Biochemist: The target is an SMI1/KNR4 family protein from Streptomycetaceae, with this sequence: MFDTQRFREVVEPVARAAGVVPWDQVEAELGHELPSDYKWLVENYGPGTIDGFLEVLQPVTKFAPIRLQSRVARSREILKTCVDHGEVIPADPSELVAVAVTDNGDTIYWVTRPRHSPDSWTIALNAARNDLWEFFDGGVVSFLTATLAREVTFALFPRNFPGRTPVTFTAHA

The starting design is a 63-residue minibinder: MDQLEKFEIVVKEFPSSYKEVYEEAKYYYDRQLEKLKNDPNSKHYILMRDFFKKQLEILERLK

Predicted starting complex, target first:
């Protein structure tokens, strides 16, 4: 269960119509279902940048660096390589699925436990510049809402994020 | 292991991803340049620009 009203209070509205997303095809490409809060977020906000810093990955976008399917595959390569070279990471790589990225190159993941209950998945954050991992006990909309409302803070985020609420959403074409 | 050493290892192990990795590093580098236009003395944006520039330098060497 997720609170769309709270999210709309912390992020400025986007004027464009929601795009049609072929969720069955996207989920088939990924090999699993996706959370309902993520689907809502994609359908109502689409490709863009939150507060000039954070981008939720998108299954349909012309901006390849934020394409969901590509980033999920590449983050799996990175995580597997880390484990293969003896790094200890806080979850099985097969249970980490990328959902958002930041301008600092940080990756935000779903922790996909249990695999078949996407609406119960939680959030892990990993910094690009160091080996810091942080966690949030909730879904992506709850994570964004709590972060943007300054109800939670994460050491891996710069002090100027988030800015003043409601923050700007800058849509990509 | 330093994050740039890790980056180089991953690039070498997955050469089929080279183009996508390059586009990603360039995207983040360009984002820092845009932020520096508006805040040219930011230590944070200078640090991140230099980090992504080093990623691009690794990628050019491995091309």

Where does it sit?

Structural biologist: Its three helices cover a target helix carrying Arg71, Arg74, Thr81 and His85, nearby strands, and loops bearing Asp103, Asn104 and Arg129. All structures and binding effects here are computed, not measured. Each mutant is built from and compared with the reference, the best design so far.

Biochemist: What do Met1Val, Gln32Lys and Leu47His do together?

Structural biologist: They are predicted to impair binding severely. In the reference, Gln32 on helix 2 hydrogen-bonds to the target's Asp103 backbone, Leu47 on helix 3 rests against target Arg129, and Met1 grazes target His85. The mutant cannot be placed reliably, so the cause is unclear.

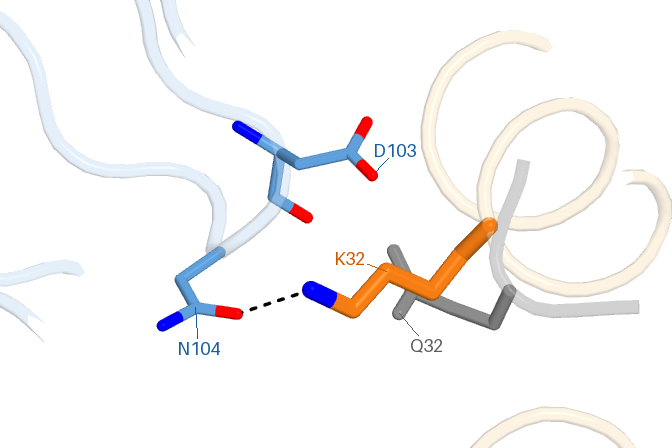
Gln32Lys near target Asp103 and Asn104, with the old side chain gray, the new one orange and target residues blue. Only one of the repeated predictions is pictured each time, with dashes for its possible hydrogen bonds; some don't hold up in repeat predictions, and the text doesn't count them.

Biochemist: And Glu13Arg with Phe52Asp?

Structural biologist: Predicted binding is weaker. Arg13 on helix 1 keeps the hydrogen bond to target Thr81 and adds a salt bridge to target Asp84. Position 52 on helix 3 trades packing against target Asn104 for a salt bridge to target Arg129. The new charge pairs may not repay the lost ring.

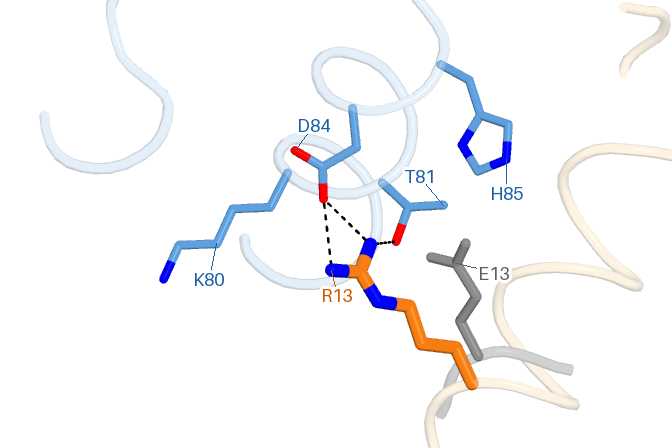
Glu13Arg beside target Lys80, Thr81, Asp84 and His85.

Biochemist: What about Glu24Arg, on helix 2?

Structural biologist: It ranks higher and becomes the reference. The local contacts don't explain this: salt bridges to target Arg71 and Arg74 give way to a positive charge close to Arg71. Elsewhere, binder Gln32 gains a hydrogen bond to target Asn104.

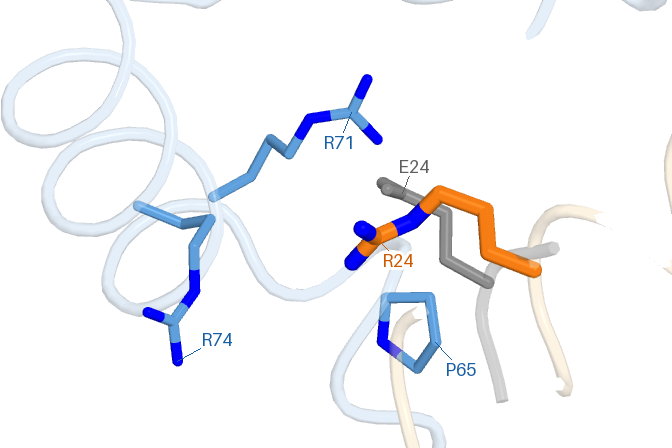
Glu24Arg with target Pro65, Arg71 and Arg74.

Biochemist: How do Phe14Tyr, Ser17Ala and Phe52Tyr fare?

Structural biologist: Predicted binding is about the same, so the reference stays. Both tyrosines preserve the ring packing and add hydrogen bonds, loop residue Tyr14 to target Thr81 and Tyr52 to the target's Asn104 backbone. Binder position 17 only brushes target Arg74 either way.

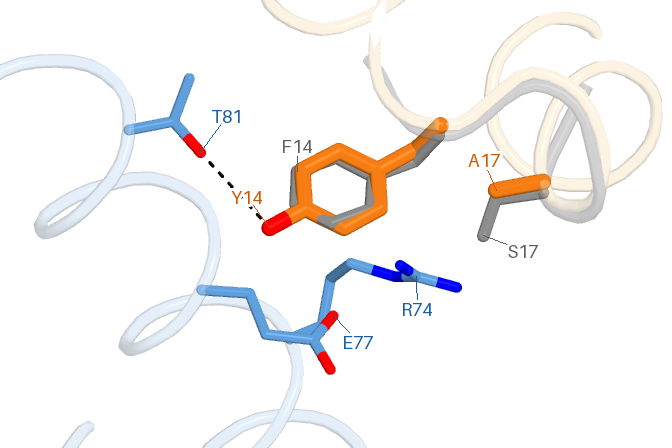
Phe14Tyr and Ser17Ala near target Arg74, Glu77 and Thr81.

Biochemist: Arg31Met with Phe51Leu?

Structural biologist: The calculation strongly disfavors the pair. Met31 on helix 2 still lies against target Asp103 but cannot form arginine's salt bridge. Leu51 on helix 3 retains contact with target Arg129 but loses Ala128. Either loss could matter.

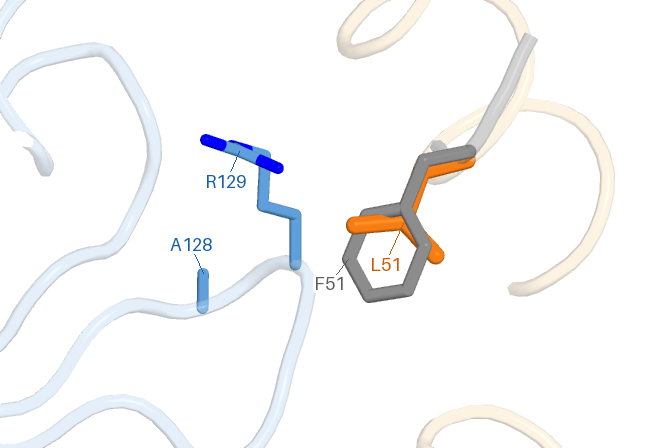
Phe51Leu beside target Ala128 and Arg129.

Biochemist: What does Ile9Glu do on helix 1?

Structural biologist: It ranks far lower. Isoleucine packs against target His85, whereas glutamate hardly engages it, and binder Gln3 loses its hydrogen bonds to the target backbone. Nonpolar packing at position 9 seems useful in this reference.

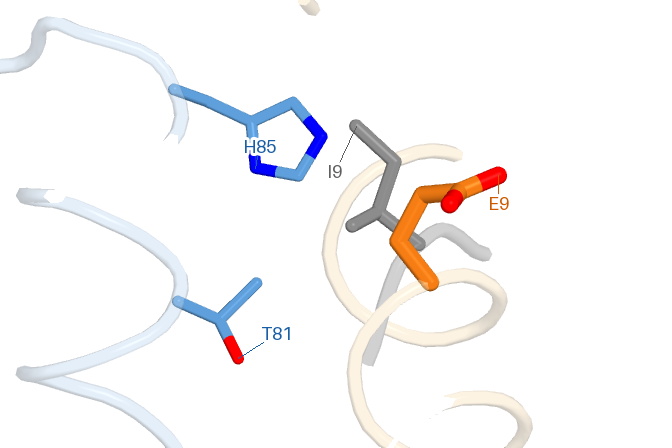
Ile9Glu near target Thr81 and His85.

Biochemist: And Met1His, Arg24Phe and Phe52Val?

Structural biologist: Predicted binding is much weaker, and no dependable bound arrangement emerges. The substitutions alter the binder's tip, its charge near target Arg71 and the ring against target Asn104, so their effects cannot be separated.

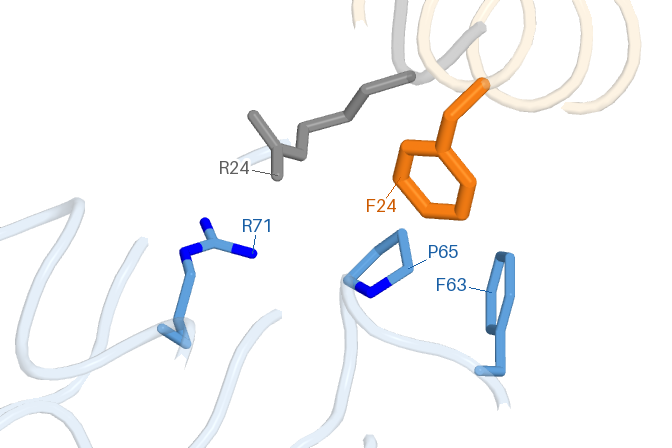
Arg24Phe laid onto the earlier design's pose, near target Phe63, Pro65 and Arg71.

Biochemist: What about Phe14Thr with Phe52Leu?

Structural biologist: This mutant ranks much lower. Thr14 scarcely reaches target Glu77, where phenylalanine packed, and Leu52 loses contact with target Asn104. The smaller side chains probably cannot cover what the rings did.

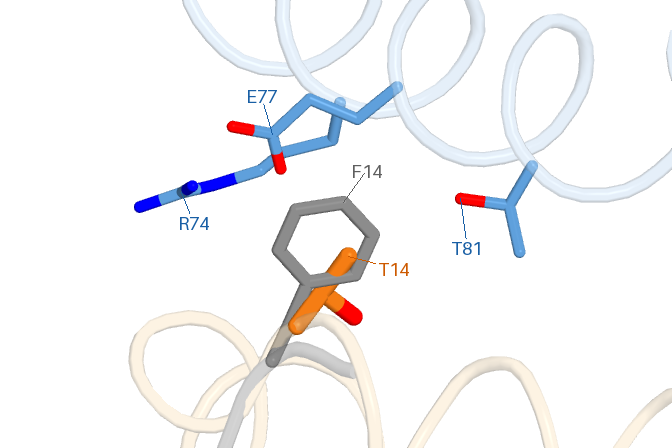
Phe14Thr with target Arg74, Glu77 and Thr81.

Biochemist: Glu13Asp alone?

Structural biologist: It is predicted to impair binding. Glu13 lies against target Thr81, while aspartate, one carbon shorter, only skims Thr81 and His85. The charge is unchanged, which suggests that reach matters.

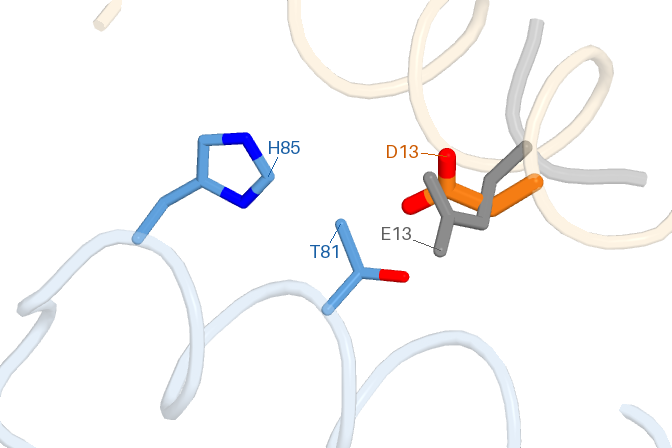
Glu13Asp beside target Thr81 and His85.

Biochemist: How about Phe14His, Glu20Gln and Phe51Asn?

Structural biologist: They are disfavored by the calculation. His14 still packs against target Glu77 and adds a hydrogen bond to Thr81, and binder position 20 makes little contact either way. Asn51 gives up the packing against target Ala128 and Arg129, plausibly the main cost.

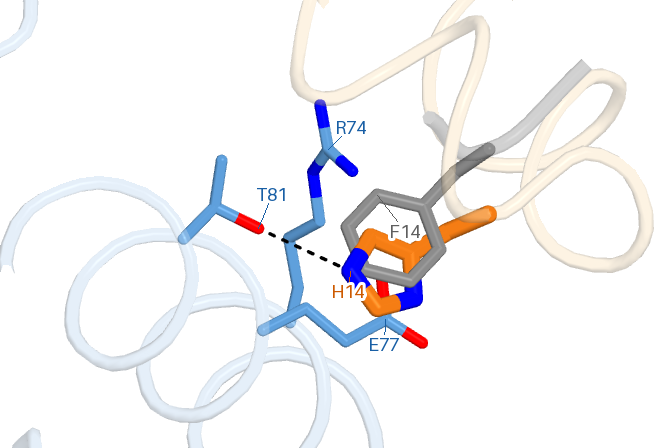
Phe14His near target Arg74, Glu77 and Thr81.

Biochemist: And Tyr28Leu with Phe51Trp?

Structural biologist: Predicted binding is stronger, and both join Arg24 in the reference. Leu28 on helix 2 stays against target Asp103 but leaves Gly105, while Trp51 stays against target Arg129 but leaves Ala128. A broad indole may suit arginine's flat, charged end, though neither substitution is isolated.

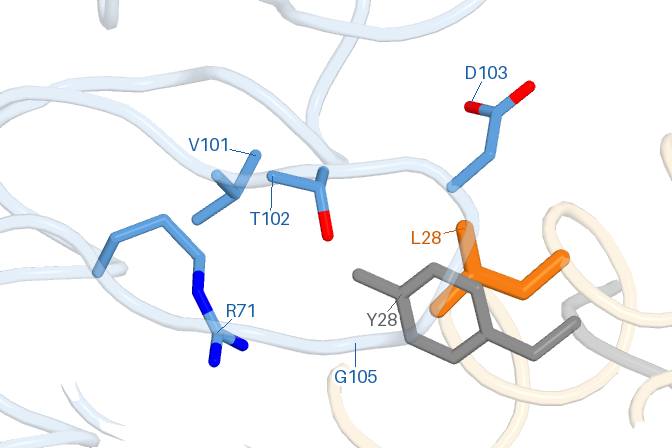
Tyr28Leu among target Arg71, Val101, Thr102, Asp103 and Gly105.

Biochemist: What does Ile9Leu do?

Structural biologist: It ranks about level and is not kept. Leucine preserves the packing against target His85 and also reaches Thr81, with no evident predicted benefit.

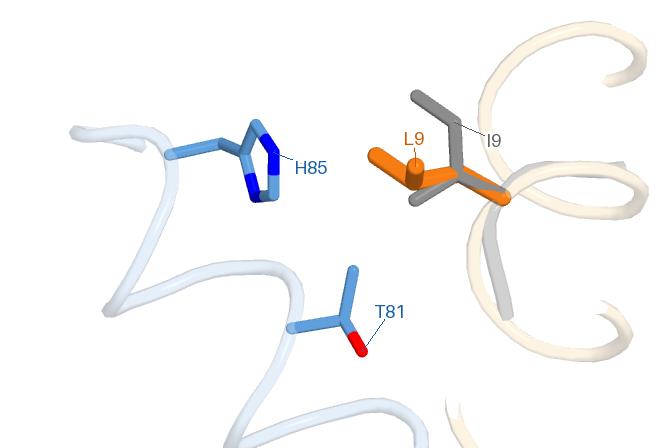
Ile9Leu with target Thr81 and His85.

Biochemist: Ile9Glu, Arg24Glu and His44Asp together?

Structural biologist: Predicted binding hardly changes, and the reference stands. Glu9 loses packing against target His85, and Asp44 on helix 3 loses histidine's contacts with target Asn104 and Pro158. Glu24 regains salt bridges to target Arg71 and Arg74, but gives up the packing and backbone hydrogen bond that Arg24 makes by now. Glutamate was the poorer option at both 9 and 24 earlier, so these effects appear to depend on context.

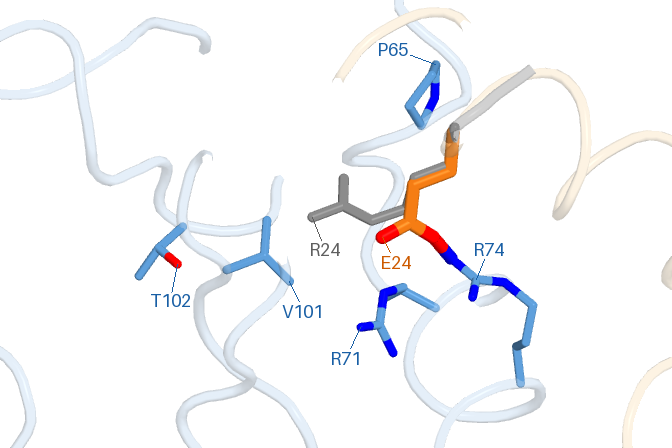
Arg24Glu near target Pro65, Arg71, Arg74 and Val101.

Biochemist: What about Val10Lys with Phe52Tyr?

Structural biologist: The pair ranks far lower, without a trustworthy placement on the target. Val10 on helix 1 nestles among target Glu77, Ile78 and Thr81, where a long, charged lysine may not fit. Tyr52 was tolerated in an earlier combination, making lysine the likelier cause.

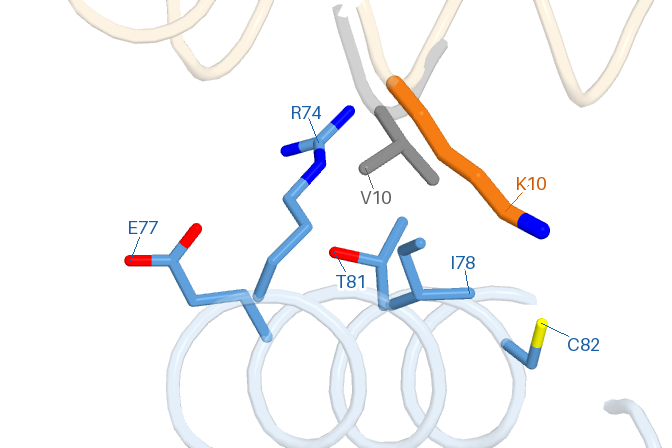
Val10Lys among target Arg74, Glu77, Ile78, Thr81 and Cys82.

Biochemist: Met1Arg and Leu47Tyr?

Structural biologist: These are predicted to impair binding. Arg1 loses methionine's packing against target His85, and Tyr47 only grazes target Arg129, where leucine sat snugly. A ring near that arginine apparently does not guarantee packing.

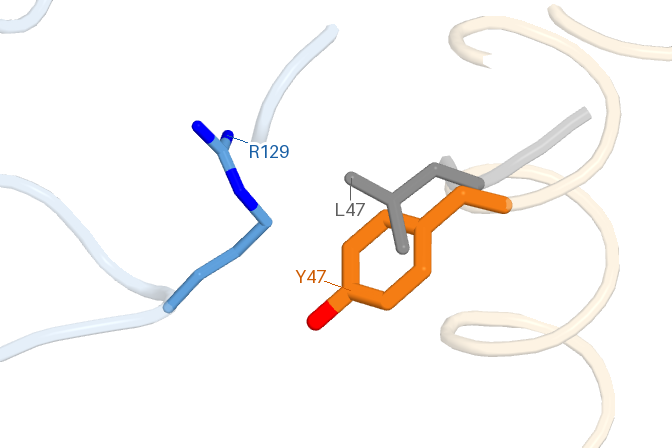
Leu47Tyr beside target Arg129.

Biochemist: How do Phe14His, Ser17Glu and Tyr27Lys fare?

Structural biologist: They are heavily disfavored. His14 retains packing against target Glu77, and Glu17 exchanges a hydrogen bond to that residue for a salt bridge to target Arg74. The larger loss looks to be on helix 2: Tyr27 hydrogen-bonds to target Glu55 and packs against Phe63 and Pro65, whereas lysine barely reaches Glu55 despite its opposite charge.

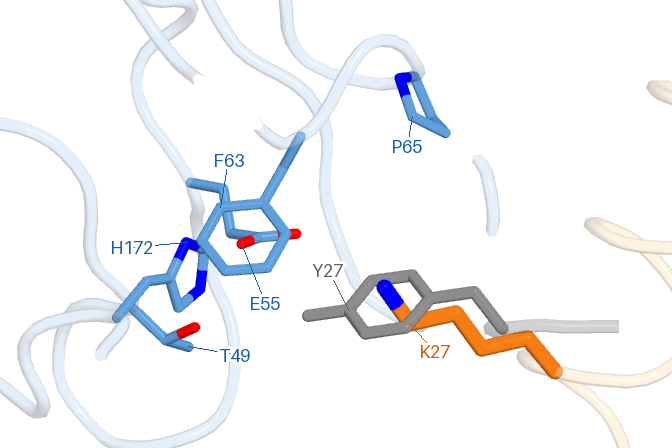
Tyr27Lys near target Glu55, Phe63 and Pro65.

Biochemist: And Ile9Phe?

Structural biologist: The ranking is essentially unchanged, so isoleucine stays. Like leucine, phenylalanine lies against target Thr81 as well as His85, suggesting room for several nonpolar shapes.

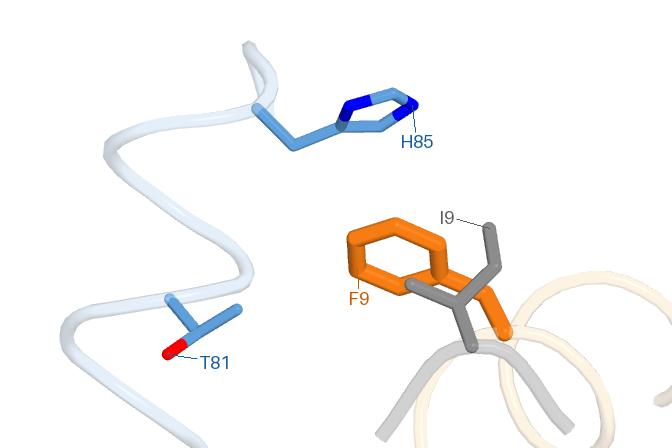
Ile9Phe with target Thr81 and His85.

Biochemist: What about Ile9Leu, Val10Thr and Glu20Gln?

Structural biologist: Together they are predicted to improve binding, and all are kept. Thr10, similar to valine in size, still packs against target Ile78 and Thr81 while adding hydrogen bonds to Arg74. Gln20 on helix 2 replaces a salt bridge to target Arg71 with a hydrogen bond and rests against Ser70. Leu9 adds contact with target Thr81 but was neutral alone, so the gain probably involves the other substitutions.

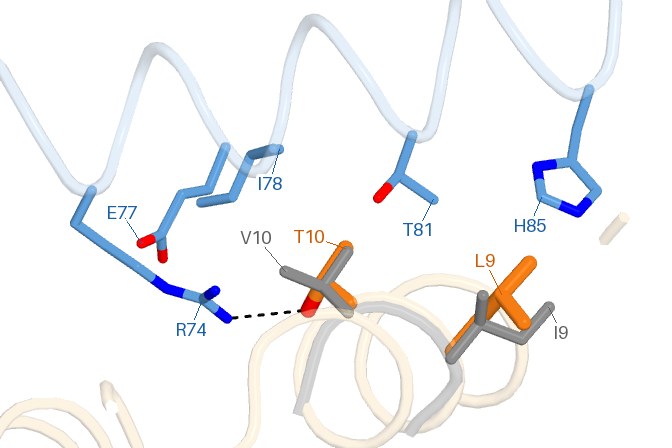
Val10Thr and Ile9Leu near target Arg74, Ile78, Thr81 and His85.

Biochemist: Which design is best overall?

Structural biologist: That one, which ranks far above the start. It carries Ile9Leu, Val10Thr, Glu20Gln, Glu24Arg, Tyr28Leu and Phe51Trp: MDQLEKFELTVKEFPSSYKQVYERAKYLYDRQLEKLKNDPNSKHYILMRDWFKKQLEILERLK

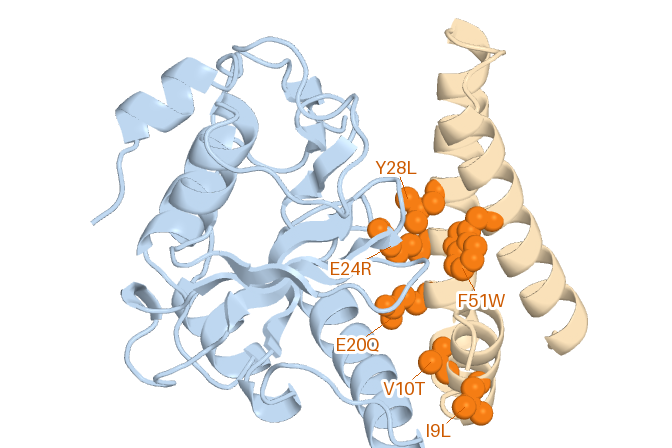
The final complex, with the target pale blue, the binder pale orange and side chains that differ from the start as orange spheres.

Biochemist: So what does this target want from a binder?

Structural biologist: Along the target helix, the predictions favor a nonpolar residue at binder position 9, a compact threonine at 10, glutamate's reach at 13, and phenylalanine or tyrosine at 14. On helix 2, they favor Gln20 and Arg24 near target Arg71, Tyr27 against target Glu55, and Leu28 and a positive Arg31 at target Asp103. On helix 3, they favor Leu47 and a large aromatic at 51 against target Arg129, with another aromatic at 52 against target Asn104.

They argue against shrinking those rings, shortening Glu13, or placing lysine at 10 or 27, and an added salt bridge is no assurance of stronger predicted binding. Many of these preferences come from combined substitutions, so they are less certain for any single position.